The surface this binder covers on BXY53_2477, a UPF0102 protein from Dichotomicrobium thermohalophilum, takes in one face of a helix, a neighboring strand and nearby loops. It mixes hydrophobic side chains with polar and charged ones. The binder is a 69-residue minibinder that presents two helices to it.

Target sequence: MGQLMLEVEESTNAVNPGNNQSSALRTRKRRKAPSSYLKGIDAEAIAAQILQRKGFRLLDRRYRTAAGELDLVVADGQSLAFVEVKRRTSHATAGEAITVRQQIRMTGAAEIWLQEHPEYADRDITFDAVLICPRSAPQHIPDAFRPAA

Starting binder sequence: DDEIDDKEIKKDVKALFKHLKKLDKKIKKYAKEAKKNKGKSSKKAKKKISRLLKLMSWNLRLLVELLKQ

The two are predicted to dock like this:
Amino acid sequence: MGQLMLEVEESTNAVNPGNNQSSALRTRKRRKAPSSYLKGIDAEAIAAQILQRKGFRLLDRRYRTAAGELDLVVADGQSLAFVEVKRRTSHATAGEAITVRQQIRMTGAAEIWLQEHPEYADRDITFDAVLICPRSAPQHIPDAFRPAA
Amino acid sequence: DDEIDDKEIKKDVKALFKHLKKLDKKIKKYAKEAKKNKGKSSKKAKKKISRLLKLMSWNLRLLVELLKQ
Repeated sequence: MGQLMLEVEESTNAVNPGNNQSSALRTRKRRKAPSSYLKGIDAEAIAAQILQRKGFRLLDRRYRTAAGELDLVVADGQSLAFVEVKRRTSHATAGEAITVRQQIRMTGAAEIWLQEHPEYADRDITFDAVLICPRSAPQHIPDAFRPAA
Repeated sequence: DDEIDDKEIKKDVKALFKHLKKLDKKIKKYAKEAKKNKGKSSKKAKKKISRLLKLMSWNLRLLVELLKQ
């Protein structure tokens, strides 16, 4: 059986010496282990991978508008999800839901995104979160404006 | 967290009403355009309305959930 994961050990890890490919972005006095580790994690890339493994296609990343921004835009056969990627510490935190303020900003950006992509206007729209934490598996929370209650 | 919930809920409800009002204004604008125009222009305005209605519906759903808390 093809249990090969060769592409997953992407040695792109080495690009991390610069972390930020371009720019004199101050690479890095940076190196305090916990801080540098969290700053070096591309949470959006991890979130995209998780969603792709769940069958979503990645349509857009870091979509920014004057009205707000969308970390990821993904879709499957029925749904179109606008995704907020949240980084958190290893401690569990309450409030995994998207706040109302974030929802309003995401709605503004989503309006513009949908205008540019009218072929997706018929999909069921959700606003989701993905939580990235170094000490636990990433967690996809569909429809994330509501507490789990 | 609970006391914050009470104040935050009222603040969130107010923000959502304000946002819904903005969406409604846009919908009314495009409804006028849909009525004045014909053919593809009217169809475009109607598609913009449909898009805005979905976003409005999502925000209304959030408002209902907040008011139930």

All structures and outcomes here come from computation, not from measurement of binding. Each candidate is made from the best design so far, called the reference, and is compared with it. Mutations are always in the binder, and residues numbered above 69 belong to the target.

At the start, the binder's first helix lies along V100, I104, T107 and E111 of the target helix. Its second helix spans that helix, the strand containing I125 and F127, and the loop residues A121, D143 and F145.

## Candidate 1: K54H and Q69K

K54H in the second helix, with Q69K at the C-terminus, ranks far worse. In the reference, K54 rests against I125 and hydrogen-bonds to the backbone of A121, while Q69 only grazes P147. Histidine may lack the reach for that bond, but the candidate cannot be placed reliably and neither mutation is tested alone.

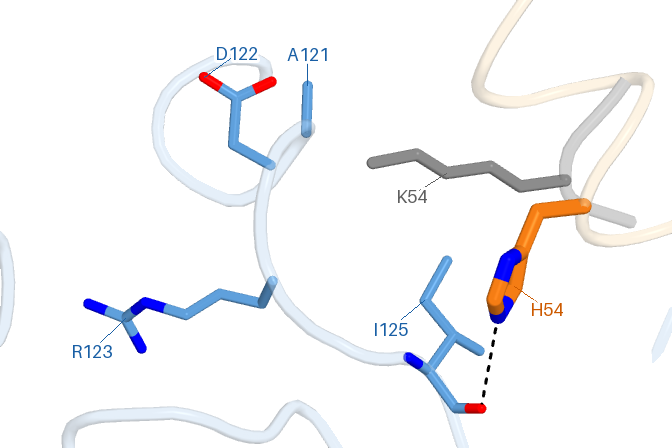
K54H near target A121, D122, R123 and I125, with the old side chain gray, the new one orange and the target's residues blue. Each close-up shows one of several predicted models, with close polar atoms joined by dashes; the text counts only contacts that most of the models share.

## Candidate 2: E65F

With E65F, near the end of the second helix, computed binding goes down. The glutamate lies against F145, so an aromatic partner might seem suitable. No dependable pose emerges, however, which leaves the loss unexplained.

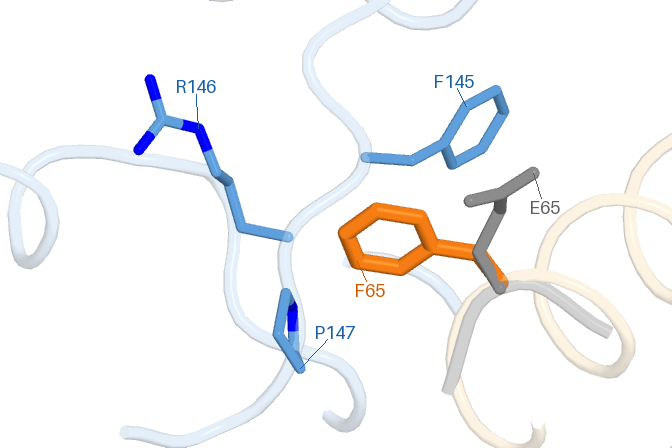
E65F beside target F145, R146 and P147.

## Candidate 3: W58V

W58V, midway along the second helix, is predicted to boost binding greatly. Tryptophan touches Q103, T126, F127, D143 and F145, whereas valine keeps only F127. The large indole probably props the helix away from the target, and a compact hydrophobic group may let it settle. This candidate becomes the reference.

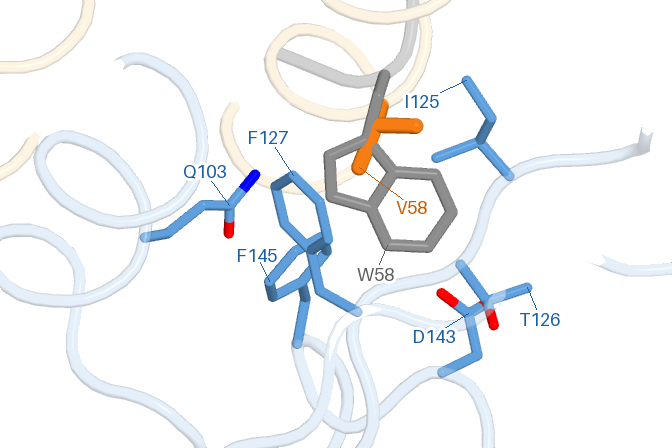
W58V among target Q103, I125, T126, F127, D143 and F145.

## Candidate 4: K48M

The second-helix mutation K48M is disfavored by the calculation. Lysine has no lasting target contact here, while methionine reaches Q115. Binder R51 also gains P118, but K54 loses its hydrogen bond to the A121 backbone. The added packing may not repay that loss.

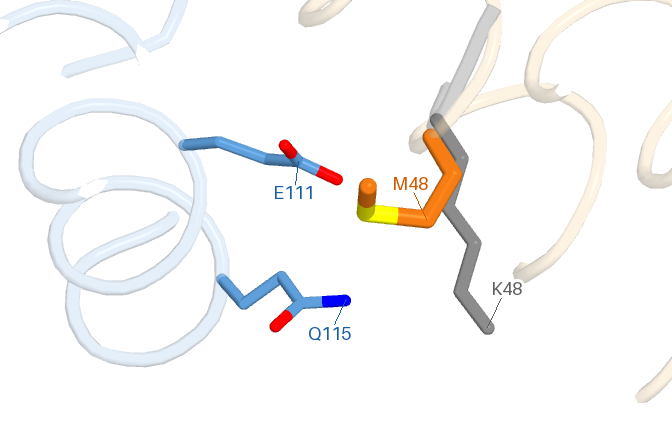
K48M near target E111 and Q115.

## Candidate 5: L16F, L55Y and L66T

Combining L16F in the first helix with L55Y and L66T in the second sends computed binding sharply down. L16 and L66 only brush the target around V100, but L55 nestles among T107, A110, E111, L114 and I125. Tyrosine could overfill that space, though three simultaneous mutations and an uncertain pose prevent assigning blame.

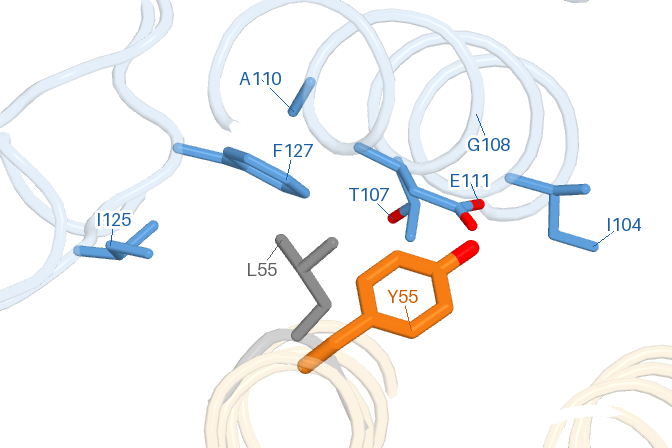
L55Y, with the variant laid onto the earlier design's pose, among target I104, T107, G108, A110, E111, I125 and F127.

## Candidate 6: D12E

D12E, in the first helix, ranks worse. Both acidic side chains lean on V100, so the contacts do not explain the difference. Glutamate's extra methylene may be awkward to accommodate.

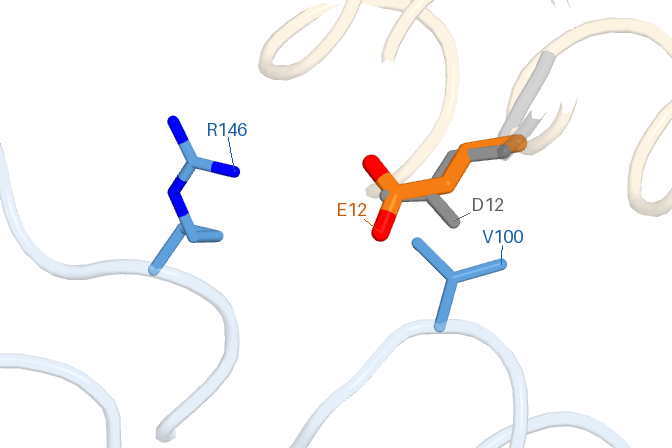
D12E with target V100 and R146.

## Candidate 7: K26Y and K54Q

K26Y and K54Q, one in each helix, are predicted to destabilize the complex severely. K26 forms a salt bridge with E111, while tyrosine makes no persistent contact. K54 lies against I125 and hydrogen-bonds to the backbone of A121 and R123, while glutamine bonds to Q115 in a different binder pose. Both lysines plausibly help set the orientation, but their contributions cannot be separated.

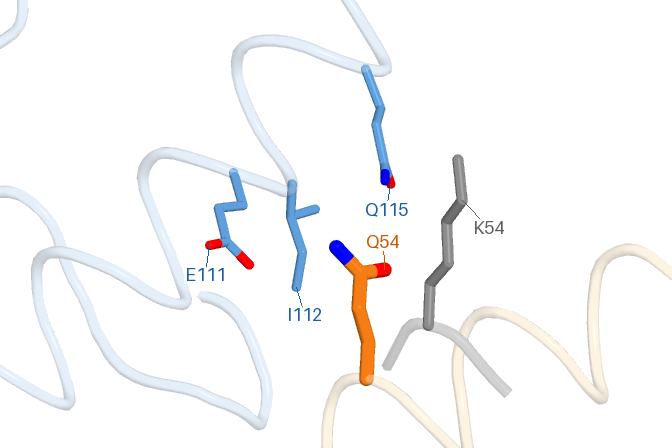
K54Q, with the old binder laid onto the new pose, near target E111, I112 and Q115.

## Candidate 8: D12M

Computed binding falls steeply with the first-helix mutation D12M. Methionine might seem a better neighbor for hydrophobic V100 than aspartate, yet the model finds no trustworthy placement. Since glutamate also fares worse, the position may prefer a short side chain.

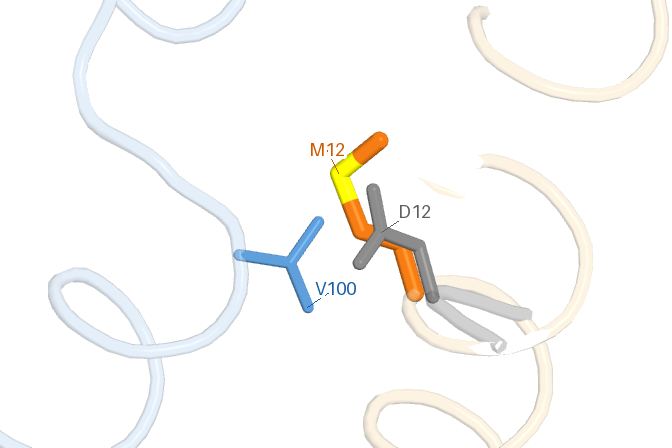
D12M, with the variant laid onto the earlier design's pose, beside target V100.

## Candidate 9: H19F, R51A and E65I

H19F in the first helix, together with R51A and E65I in the second, ranks far better. Phenylalanine keeps histidine's contacts with I104 and T107 while offering a less polar ring. Alanine still meets L114 and A121, with much less bulk than arginine. Isoleucine trades glutamate's salt bridge with R146 for hydrophobic contact with F145 and P147.

Nearby, binder S50 takes over from K54 in bonding to the A121 backbone, and K54 gains packing against R123 and a salt bridge with D124. The surfaces appear better matched, although no single mutation can be credited. All three carry forward into the new reference.

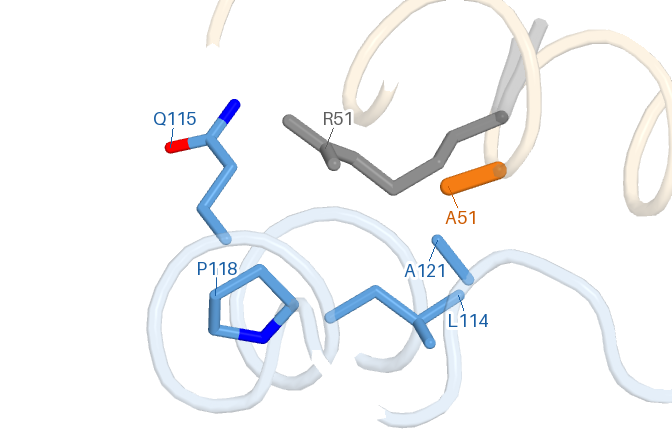
R51A near target L114, Q115, P118 and A121.

## Candidate 10: V58L

V58L, in the second helix, is predicted to diminish binding. Leucine retains valine's contacts with I125 and F127 and adds F145. However, the S50 bond to A121 disappears, and K54 exchanges its D124 salt bridge and R123 packing for a bond to the R123 backbone. As with tryptophan, extra bulk here seems to compromise the surrounding fit.

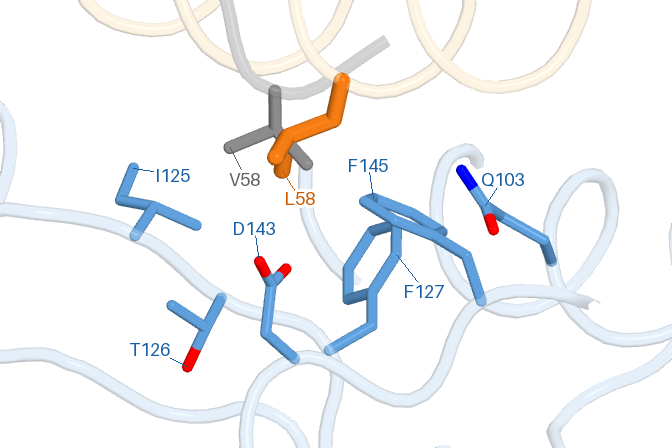
V58L among target Q103, I125, T126, F127, D143 and F145.

## Candidate 11: L52F

The calculation strongly disfavors L52F in the second helix. Leucine rests on E111, and phenylalanine extends to Q115 as well. Binder F19 also gains G108, and L55 gains F127. These additions do not account for the drop, though a large ring may sit poorly against such polar neighbors.

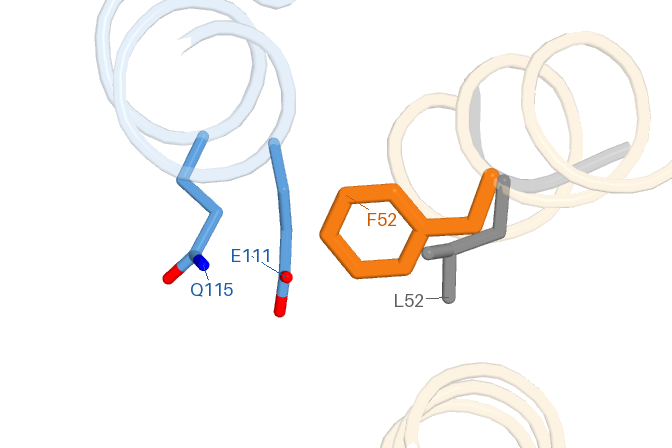
L52F beside target E111 and Q115.

## Candidate 12: L55Y and L62Y

With L55Y and L62Y, both in the second helix, computed binding goes far down. L55 fills the space between the target helix and I125, while L62 touches V100, Q103 and F145. The tyrosines may crowd these sites, but no reliable pose is available to show it, and either could be responsible.

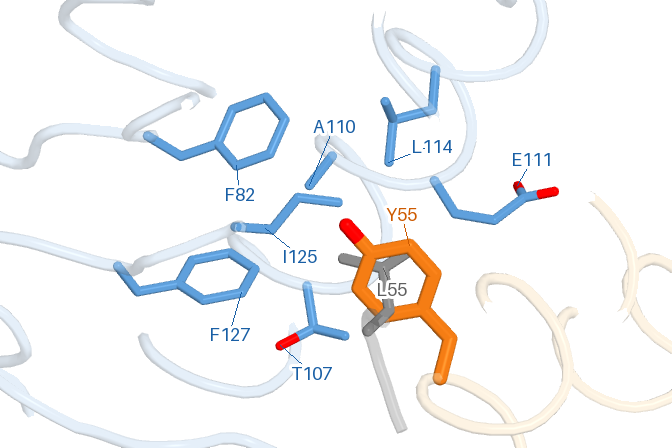
L55Y among target F82, T107, A110, E111, L114, I125 and F127.

## Candidate 13: L55N

On its own, L55N in the second helix ranks far worse. Asparagine approaches leucine in size, but would put a polar amide against A110, L114 and I125, where burial is likely to be costly. The resulting pose is uncertain. Alongside the tyrosine candidates, this suggests that the site needs a hydrophobic side chain of moderate size.

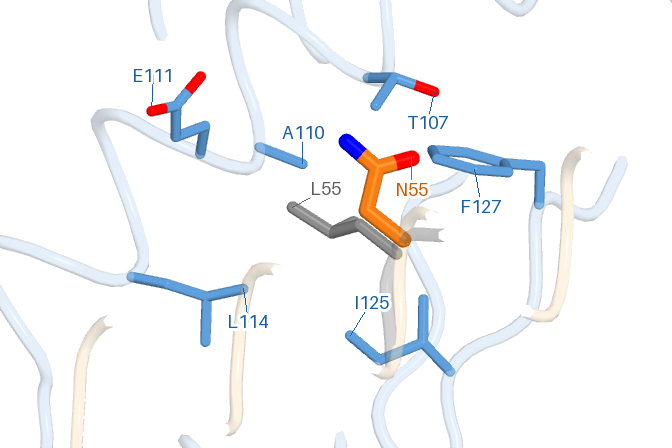
L55N, with the variant laid onto the earlier design's pose, among target T107, A110, E111, L114, I125 and F127.

## Candidate 14: F17K and L62T

F17K in the first helix and L62T in the second are predicted to stabilize the complex. Neither residue at position 17 makes sustained contact with the target. At position 62, threonine gives up V100, keeps F145 and turns leucine's packing against Q103 into a hydrogen bond. Binder L66 also comes to rest on F145. Threonine's methyl and hydroxyl seem suited to this mixed site, though F17K could contribute indirectly. The pair joins the reference.

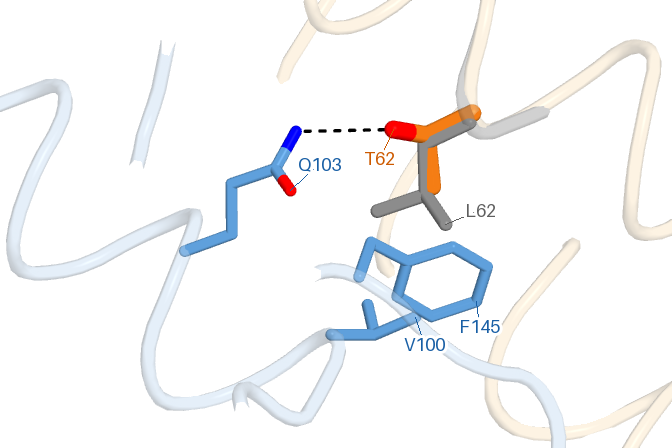
L62T with target V100, Q103 and F145.

## Candidate 15: K44Q and K47S

K44Q and K47S, early in the second helix, leave computed binding essentially unchanged. Position 44 stays clear of the target with either residue. K47 lies against P118, while the shorter serine merely skims P118 and A121. This edge appears tolerant, and the reference keeps both lysines.

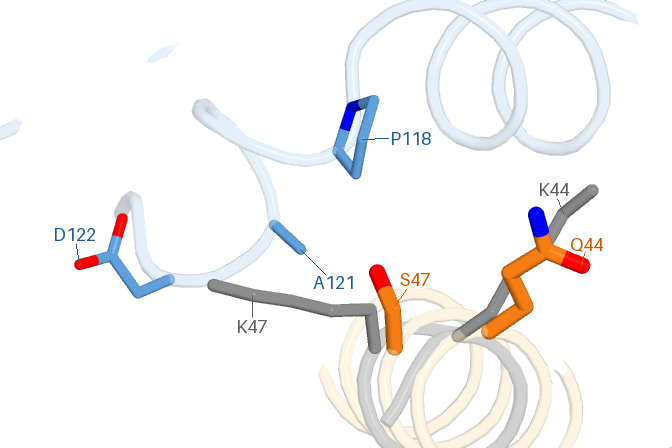
K47S and K44Q near target P118, A121 and D122.

## Candidate 16: K22R, K48M and K54Y

K22R in the first helix, with K48M and K54Y in the second, ranks worse. Arginine grazes the target's A67, where lysine had no stable contact. Position 48 moves from Q115, which K48 touches in this reference, to L114 and P118. Tyrosine lies against I125 and F127 and bonds to the I125 backbone, but forfeits the D124 salt bridge and the packing on D122 and R123.

The binder shifts. K47 leaves P118 for a salt bridge with D122, F19 exchanges I104 for G108, and A51 loses L114. The new contacts apparently fail to compensate, although no one mutation is isolated.

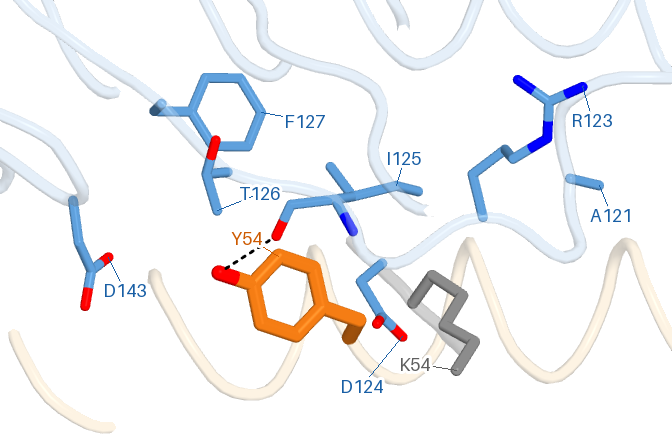
K54Y among target A121, R123, D124, I125, T126, F127 and D143.

## The resulting design

Candidate 14 is the best overall, carrying F17K, H19F, R51A, W58V, L62T and E65I. It ranks far better than the starting design, and its interface is predicted with confidence.

Final binder sequence: DDEIDDKEIKKDVKALKKFLKKLDKKIKKYAKEAKKNKGKSSKKAKKKISALLKLMSVNLRTLVILLKQ

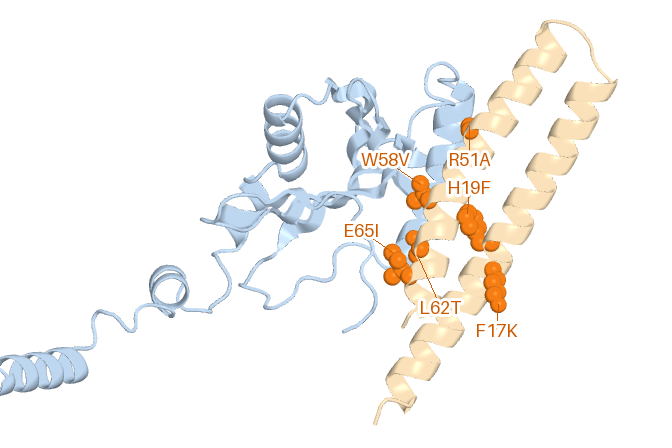
The final complex, with the target pale blue, the binder pale orange and the side chains that differ from the start as orange spheres.

## What the target asks of a binder

The predictions favor a compact hydrophobic center, with L55 between the target helix and I125, and V58 against I125 and F127. Around it, the best design has F19 on I104 and T107, a small A51 by L114 and A121, and I65 on F145 and P147. The support for those three is collective.

Polar partners complete the modelled interface. Binder K26, K54 and R61 form salt bridges with E111, D124 and D143, respectively. N59 hydrogen-bonds to Q103 and T107, and T62 to Q103. Every candidate that replaces K54 fares worse, though always in combination with other mutations.

The calculation argues against side chains larger than valine at 58, a polar amide at 55, phenylalanine at 52 or 65, methionine at 48, and anything longer than aspartate at 12, as far as these positions are tested. Tyrosine at 55 or 62 is also suspect. On this surface, predicted binding appears to depend more on the size and polarity of each side chain than on how many target residues it touches.